The target was a bacterial methyltransferase small domain-containing protein.

Target sequence: MTTPEAPRPDGETLDEFYHGRIRVLQKKKGYRFSVDAPLLADFIRTRAGDEALELGAGNGIISILLSVKPFKRVTAVEIQAGLADLAERNVALNGLGERIEIVRADLRAYEPGRRFDLVFSNPPYIPKSTGFLSRSNEKSAAKHELHGDIRDFLEKTAAWLKPGGRACFIYPEKRRADFARAADCQGFRILRFRQVLPRASAPANLFLVELGLAGGLGAAAGNIAAVTTAGGGAPEVMPPLVLFAPDGKYTEEAEAVFSGP

Starting nanobody, numbered sequentially along the chain: EVQLVESGGRLVRTGGSLRLSCAASGRTFSKYEMGWFRQAPGKEREVVAAINWKGDREWHADFVKGRFTISRDNAKNTVYLQMNSLKPEDTAVYYCAAGPWWAEFADYWQYWGQGTQVTVSS

A model of the two together, with the target as the first chain:
Amino acid sequence: MTTPEAPRPDGETLDEFYHGRIRVLQKKKGYRFSVDAPLLADFIRTRAGDEALELGAGNGIISILLSVKPFKRVTAVEIQAGLADLAERNVALNGLGERIEIVRADLRAYEPGRRFDLVFSNPPYIPKSTGFLSRSNEKSAAKHELHGDIRDFLEKTAAWLKPGGRACFIYPEKRRADFARAADCQGFRILRFRQVLPRASAPANLFLVELGLAGGLGAAAGNIAAVTTAGGGAPEVMPPLVLFAPDGKYTEEAEAVFSGP
Amino acid sequence: EVQLVESGGRLVRTGGSLRLSCAASGRTFSKYEMGWFRQAPGKEREVVAAINWKGDREWHADFVKGRFTISRDNAKNTVYLQMNSLKPEDTAVYYCAAGPWWAEFADYWQYWGQGTQVTVSS
Repeated sequence: MTTPEAPRPDGETLDEFYHGRIRVLQKKKGYRFSVDAPLLADFIRTRAGDEALELGAGNGIISILLSVKPFKRVTAVEIQAGLADLAERNVALNGLGERIEIVRADLRAYEPGRRFDLVFSNPPYIPKSTGFLSRSNEKSAAKHELHGDIRDFLEKTAAWLKPGGRACFIYPEKRRADFARAADCQGFRILRFRQVLPRASAPANLFLVELGLAGGLGAAAGNIAAVTTAGGGAPEVMPPLVLFAPDGKYTEEAEAVFSGP
Repeated sequence: EVQLVESGGRLVRTGGSLRLSCAASGRTFSKYEMGWFRQAPGKEREVVAAINWKGDREWHADFVKGRFTISRDNAKNTVYLQMNSLKPEDTAVYYCAAGPWWAEFADYWQYWGQGTQVTVSS
């Protein structure tokens, strides 16, 4: 028995994912999630008892795609009121109100009152100023004020992650060093790492990473910028995900990611 | 055999207007995101605007918002970019692209046109 199509307001579209198992309202203008969302949702490994926190929910797409996997509850934080309202409607549209809660809040000030088994995020890329003030630098500063930067995301991840918990991110490859510095400052170590390549012969543009806290011992350094091999006790370095075969079709693995389990 | 062919690029004065067209041939694009990218000399390609396969959801980069408008005519298999209030900074080769998912990275788009030159003089 299929769920009846919910009425949608003017100015929104209803899109389907995972062979129609997931339905998502999107604005006709403005915000748009990208290929990053299904990539992160696929990468995240969950357990049935997981209580999770998403930093930067957007319209809810990542948490909703993740719902095909077992978890107890996701709390998803979004600062923008319009997106938070849209995310709440998307959660309800998919019947996920008992598993996914949307919280409108600034993640930098959010106080959940508990720690989580899993934290995940697709944080916005906000380039740092080059030292000269310009219109481009002013736009970067305004985006930083609204969303924070990668340091804020990793600081809050460390603050709200349980000992033994893990955190998953997707992020641009050309900013991996910035990510690694921010993660190292918080005492994270790399548990799992995967690059995303558009084609086998092309450089990666994105990476996926799973982090854990190194415990209370001295300055243990997980340095993501130096990840080069796998070994006993070392991070799991997964084979890269290649999106397109030489003929321009999705690879078999990419097709499976985008179609869901 | 999917081909995207851009047209309409030319020299225009600052403040002028121009409309680019992208004709698609081959397979139906009813399931594709369509986009316009631009590349100035020595720069990376950057996304300018995108529109969903139905033609009823669109996105524009901040640096062109209010000046450029993407549109799509699926019956003619054509995507358009209306460019108003042109500035010298808009000088670039403009490329039409298609792919099944929106992405800011050019490399994640599947099909590309050959490009059309837009030059904005002061």

All structures and binding outcomes were predicted by computation, and none was measured experimentally.

Trial 1 put Glu33His into the binder's CDR1, and predicted affinity was far lower than for the starting design. Glu33 had formed a salt bridge with target Arg32, which a mostly neutral histidine would be unlikely to preserve. The variant could not be placed reliably on the target, so the cause remained uncertain.

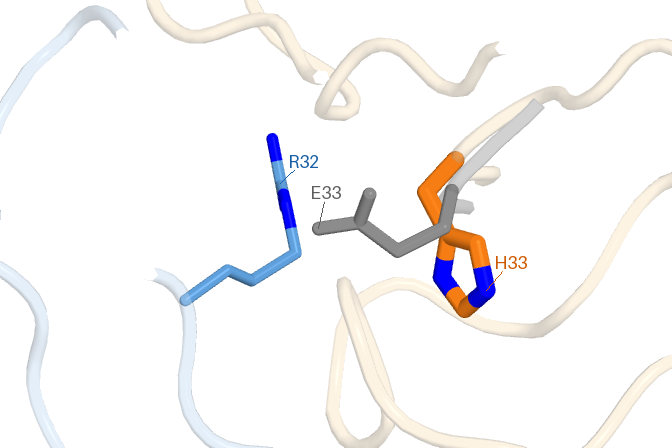
Glu33His is overlaid on the earlier design's pose near target Arg32, with the old side chain gray, the new one orange and the target blue. The close-ups each come from a single predicted structure, whose polar contacts are dashed; the text counts only contacts that most of the models share.

Trial 2, Glu33Asp+Trp59Glu, gave a much poorer predicted binder than the start. Aspartate kept the charge that had paired with target Arg32 but shortened its reach, while glutamate replaced a CDR2 ring that had only grazed target Gly30 and Arg32. No dependable binding geometry emerged, and the effects of the two mutations could not be separated.

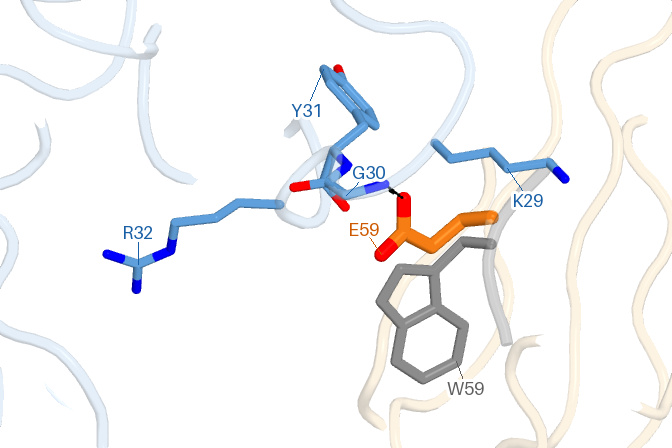
Trp59Glu is shown with target Lys29, Gly30, Tyr31 and Arg32.

With Asn52His+Arg57Gly+Trp59Arg in trial 3, the modelled interface improved over the start. Binder Arg57 had made a hydrogen bond to target Thr13 and a salt bridge to Asp15, but lay near the like-charged target Arg32. Glycine gave up these interactions. Binder His52 now hydrogen-bonded to target Asp15 and packed against Arg32, where asparagine had made little contact. Binder Arg59 hydrogen-bonded to the backbone of target Phe33 and rested against Arg32 despite their shared charge.

The gain may have come from this redistribution of CDR2 contacts, though no single mutation could be credited. Target Arg32 also lost its packing with binder Trp102 and its salt bridge with binder Glu33, so that bridge appeared dispensable in this setting. All three mutations were carried forward.

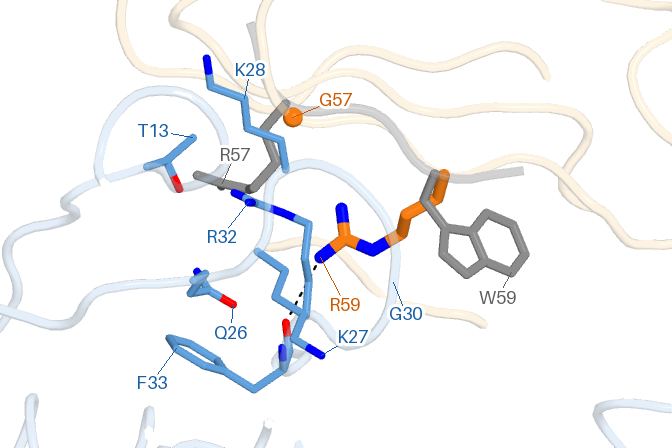
Arg57Gly and Trp59Arg are shown with target residues including Thr13, Lys28, Arg32 and Phe33.

Trial 4 added Pro100Lys in CDR3, and predicted affinity was higher. Proline and lysine both packed against Tyr250 in a target loop, so the contacts did not explain the gain. A freer backbone or a longer side chain beside the ring might have helped. Lys100 joined the best design so far.

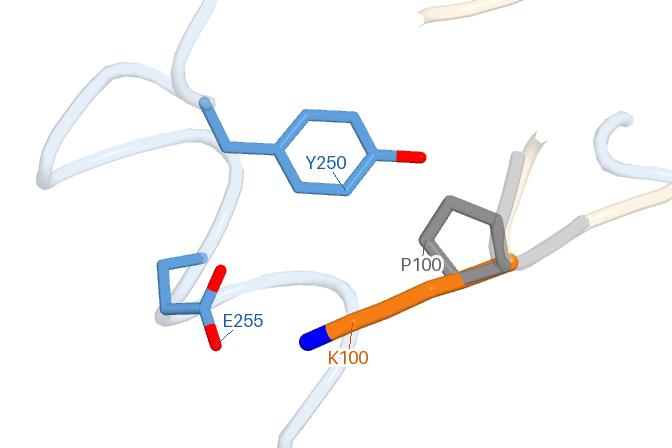
Pro100Lys is shown with target Tyr250 and Glu255.

In trial 5, Arg59Asp+Glu104Trp made the modelled interface deteriorate sharply relative to that design. Binder Trp104 kept the glutamate's contact with target Tyr125, reached Leu133 and hydrogen-bonded to Ser34. Binder Asp59, however, lost the packing against target Arg32 and the bond to the Phe33 backbone. Arginine's reach may have mattered more than a complementary charge, although the bulky tryptophan could also have carried a cost. Neither mutation was kept.

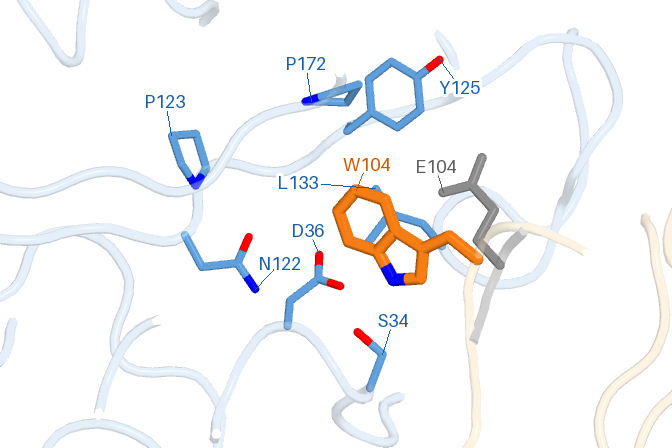
Glu104Trp is shown among target residues including Ser34, Tyr125 and Leu133.

His52Tyr+Trp102Ser+Trp109Phe, in trial 6, yielded a far poorer predicted binder and was set aside. Binder His52 had bonded to target Asp15, while binder Trp109 had only brushed target Phe244. Binder Trp102 had lain against target Ser34 and shared a backbone hydrogen bond with Val35. Removing that large ring might have unsettled CDR3, but the variant's placement was too uncertain to tell.

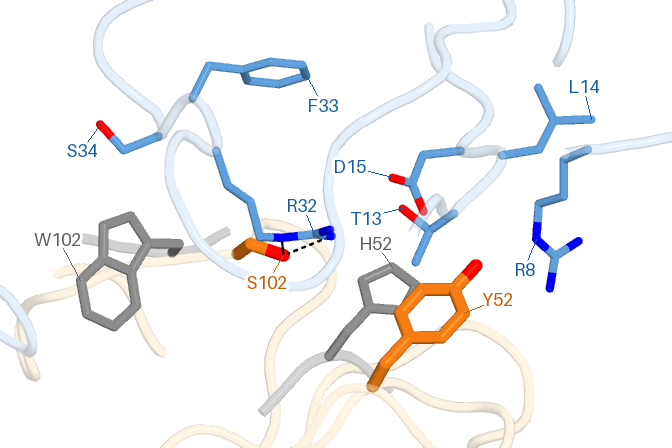
His52Tyr and Trp102Ser are shown with target residues including Thr13, Asp15, Arg32 and Ser34.

Trial 7 tested Tyr108Phe+Trp109Tyr, and predicted affinity was lower than for the best design so far. Binder Tyr108 had hydrogen-bonded to the backbone of target Val196, Asn205 and Leu206. Phenylalanine, lacking the hydroxyl, lost those bonds but still packed against target Pro198, Asn205, Leu206 and Leu243. Binder position 109 stayed at the fringe of the interface. In CDR2, His52 lost its packing against target Asp15 and Arg59 its bond to target Phe33, so the cost may have been spread across both loops. The pair was dropped.

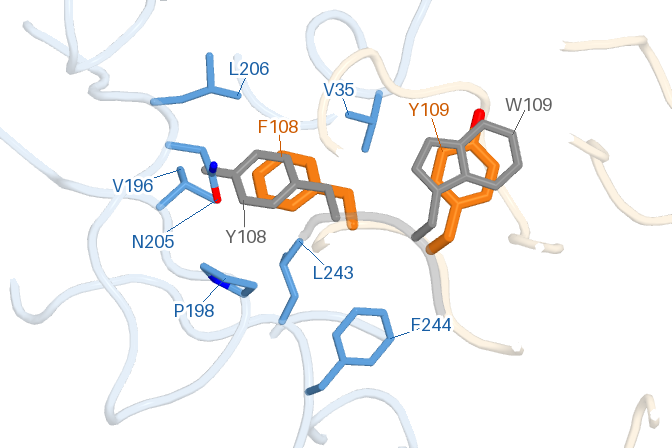
Tyr108Phe and Trp109Tyr are shown with target residues including Val196, Asn205, Leu206 and Phe244.

Trial 8 brought Arg59Ala+Tyr108Arg, and the modelled interface deteriorated greatly. Alanine was too short to hold the contacts with target Arg32 and Phe33. Binder Arg108 found a salt bridge to target Asp36 but gave up tyrosine's backbone bonds and much of its packing. The binder shifted: its Trp101 and Asp107 gained contacts, while Trp102 lost the bond to target Val35 and Phe105 left target Asn205 and Leu206. The new interactions apparently did not compensate, and the variant was discarded.

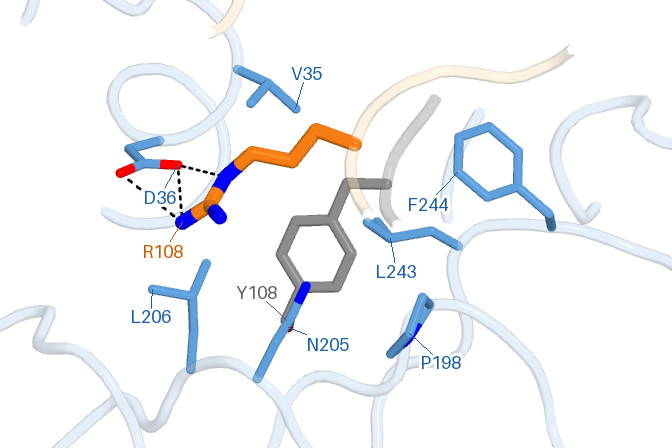
Tyr108Arg is shown with target residues including Val35, Asp36 and Leu206.

After Glu104Asn+Tyr108Phe in trial 9, predicted affinity was essentially unchanged. Binder position 104 lost its contact with target Tyr125. Phe108 again lacked the hydroxyl's bonds, but kept all of tyrosine's packing partners and added target Val35. This suggested that the ring mattered more than the hydroxyl, and that Tyr108Phe alone might not account for trial 7. The best design so far remained that of trial 4.

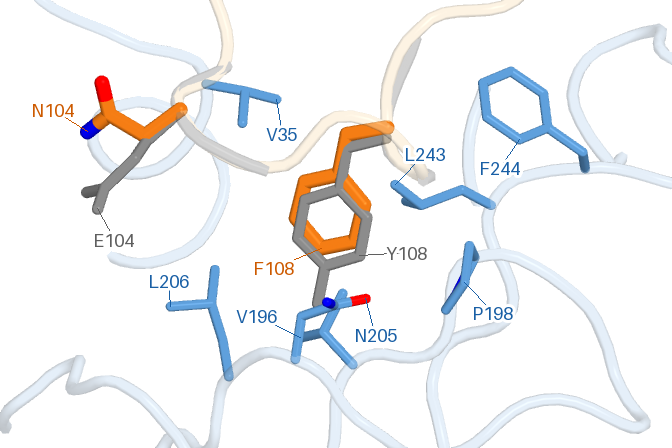
Tyr108Phe and Glu104Asn are shown with target residues including Val35, Val196, Pro198 and Leu243.

Trial 10 combined Trp53Tyr+Lys100Phe+Trp102Thr and produced a much poorer predicted binder, which was not retained. Binder Trp53 had scarcely reached target Asp15, whereas Lys100 had packed against target Tyr250 and Trp102 against target Ser34. The new contacts could not be assigned with confidence. As in trial 6, a small polar residue had replaced Trp102, which suggested a need for the ring without isolating its effect.

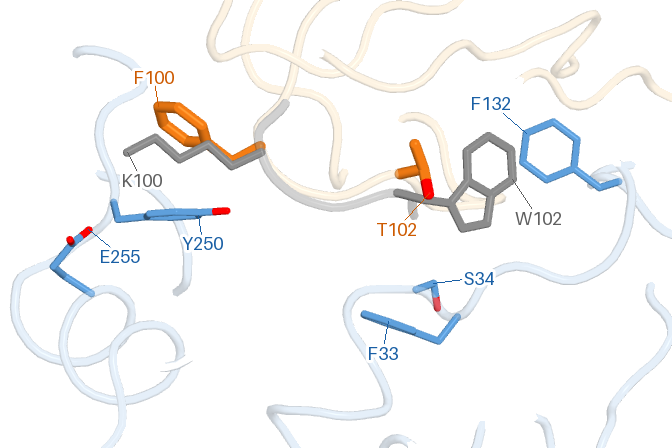
Trp102Thr and Lys100Phe are shown with target residues including Phe33, Ser34 and Tyr250.

For Gly57Tyr+Asp107Ile in trial 11, predicted affinity was far lower, and neither mutation went forward. Binder Gly57 had sat lightly beside target Lys28 and Arg32, and binder Asp107 against target Pro198. Tyrosine could have crowded CDR2, or the branched, nonpolar isoleucine could have disturbed CDR3. Without a trustworthy model of the complex, both remained conjecture.

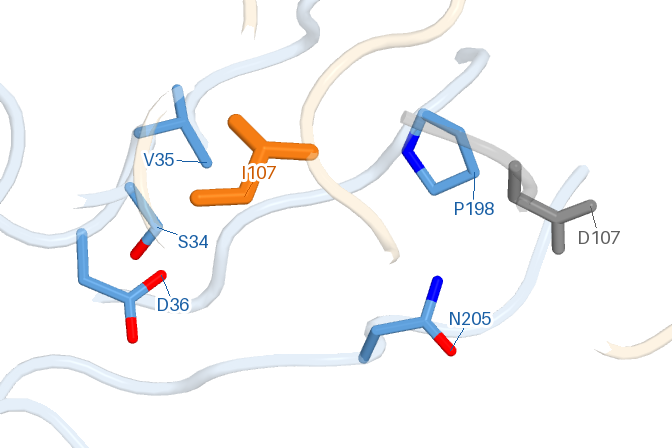
Asp107Ile is overlaid on the earlier design's pose near target residues including Pro198 and Asn205.

Trial 12 introduced His52Ser+Arg59Trp+Tyr108Trp, and the modelled interface deteriorated severely. Binder Ser52 made no lasting contact, and Trp59 lay against target Gly30 and Phe132 instead of bonding to Phe33. Binder Asp56 also lost touch with target Lys28. Binder Trp108 kept much of the hydrophobic packing, reached target Leu39 and hydrogen-bonded to Asn205. The losses thus pointed towards CDR2, though the larger ring could have contributed. The best design so far stood.

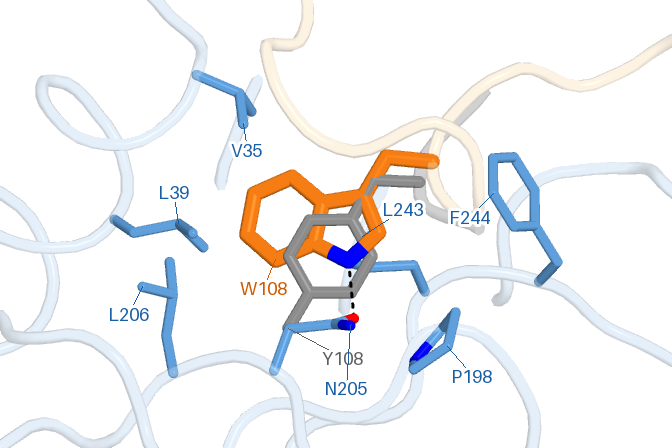
Tyr108Trp is shown with target residues including Val35, Leu39, Asn205 and Leu243.

Ala103Gly+Tyr108Asn made trial 13 a far poorer predicted binder, and it too was dropped. Binder Ala103 had only skimmed target Val35, but Tyr108 had filled the largely nonpolar patch around target Val196, Leu206 and Leu243. Asparagine was probably too small and polar for that role, and glycine may have loosened the loop. No reliable bound arrangement was available to check either idea.

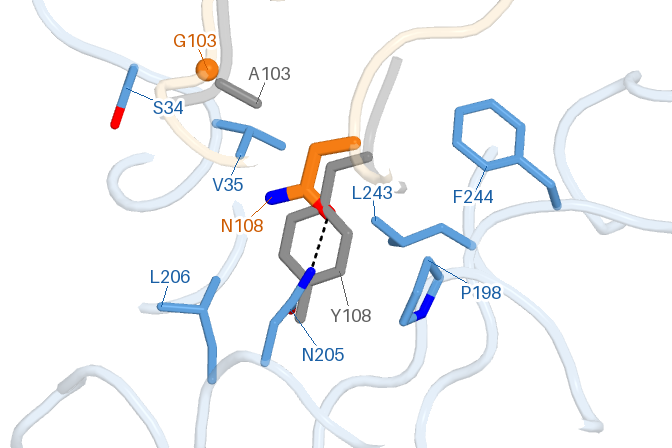
Tyr108Asn and Ala103Gly are shown with target residues including Val35, Pro198, Leu206 and Leu243.

In trial 14, Asp56Trp+Gln110Leu left predicted affinity much lower. Binder Asp56 had rested against the positively charged target Lys28, while Gln110 had packed against target Phe244 and hydrogen-bonded to the Gly248 backbone. Hydrophobic replacements plausibly suited these polar partners less well, although the variant's position on the target was unresolved. Both original residues stayed.

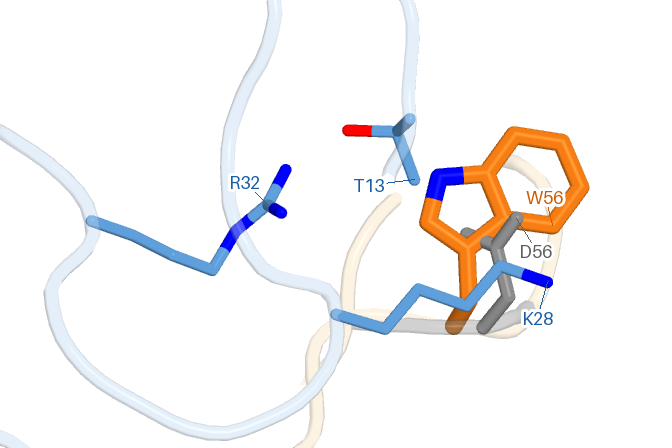
Asp56Trp is overlaid on the earlier design's pose near target Thr13, Lys28 and Arg32.

Trial 15 was the reversion Gly57Arg, and the modelled interface deteriorated. Arginine regained its hydrogen bond to target Thr13 and salt bridge to Asp15, along with its closeness to the like-charged Arg32. Meanwhile, binder His52 lost its contacts with target Asp15 and Arg32. Crowding and charge repulsion may have outweighed the restored bonds, and Gly57 was kept.

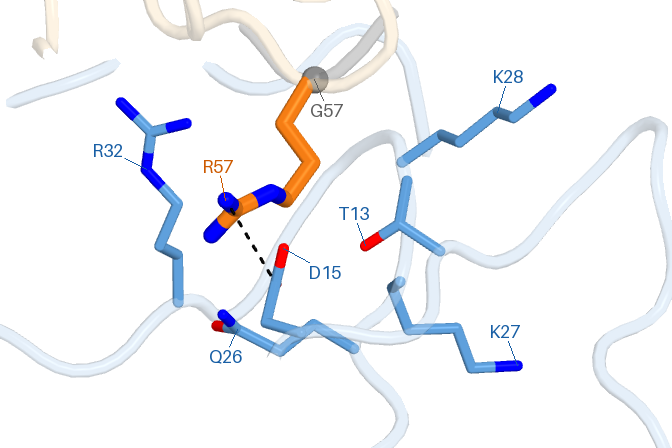
Gly57Arg is shown with target residues including Thr13, Asp15, Lys28 and Arg32.

Trial 16, His52Tyr+Ala103Ser, gave a better predicted binder than the best design so far, and both mutations were kept. Binder Tyr52 lost histidine's hydrogen bond and only grazed target Asp15 and Arg32, while Ser103 touched target Val35 as lightly as alanine had. These contacts did not explain the gain. Binder Phe105 regained packing against target Pro172, perhaps through a small adjustment of CDR3. The result also made His52Tyr a less likely cause of the loss in trial 6.

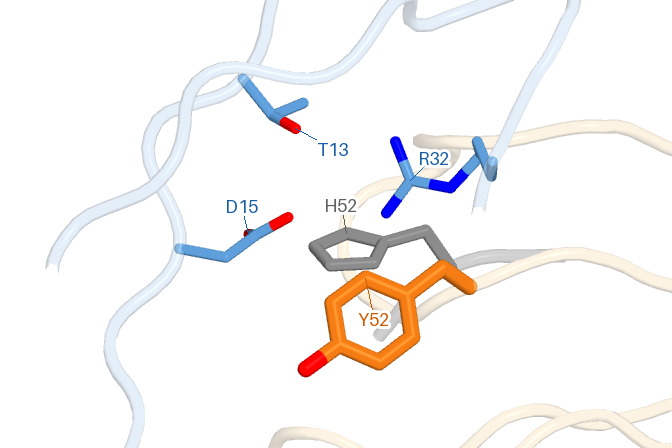
His52Tyr is shown with target Thr13, Asp15 and Arg32.

The best design overall carried Asn52Tyr+Arg57Gly+Trp59Arg+Pro100Lys+Ala103Ser, and its predicted affinity was far higher than that of the start, with a confidently modelled interface.

Final sequence: EVQLVESGGRLVRTGGSLRLSCAASGRTFSKYEMGWFRQAPGKEREVVAAIYWKGDGERHADFVKGRFTISRDNAKNTVYLQMNSLKPEDTAVYYCAAGKWWSEFADYWQYWGQGTQVTVSS

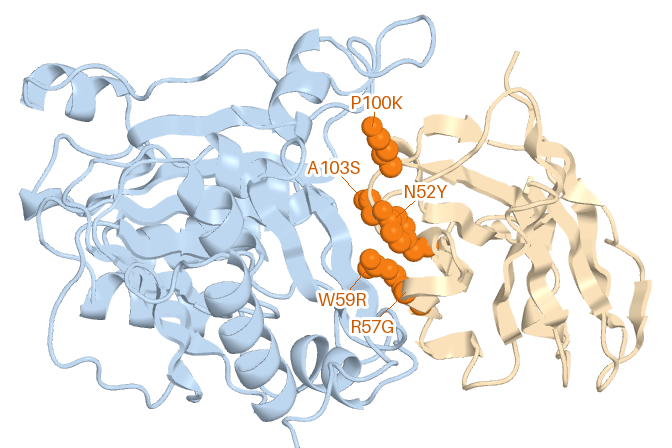
The final complex is shown with the target pale blue, the binder pale orange and the side chains that differ from the start as orange spheres.

Overall, the predictions favored an aromatic CDR3 spread over the target's nonpolar surface. Binder Trp101 covered target Phe17, Phe33, Val35, Pro38 and Phe258, and binder Phe105 met target Pro172, Asn205 and Leu206, although neither position was varied. The favored loop also had lysine at 100 against target Tyr250, tryptophan at 102 beside target Ser34 and Val35, and a glutamine at 110 that bonded to target Gly248. Position 108 suited tyrosine, with phenylalanine tolerated in one pairing.

In CDR2, the predictions favored keeping Asp56, leaving room with glycine at 57 and reaching the target backbone at Arg32 and Phe33 with arginine at 59. Binder Tyr52 and Ser103 were supported only as a pair. The changes to avoid were large residues at 57, loss of Arg59, small polar residues at 102, nonaromatic residues at 108 and hydrophobic replacements at 56, 107 and 110. Of these, only arginine at 57 was tested alone, so the other cautions rested on combined mutations. Glu33 was also best left in place, since both variants that replaced it were far poorer predicted binders.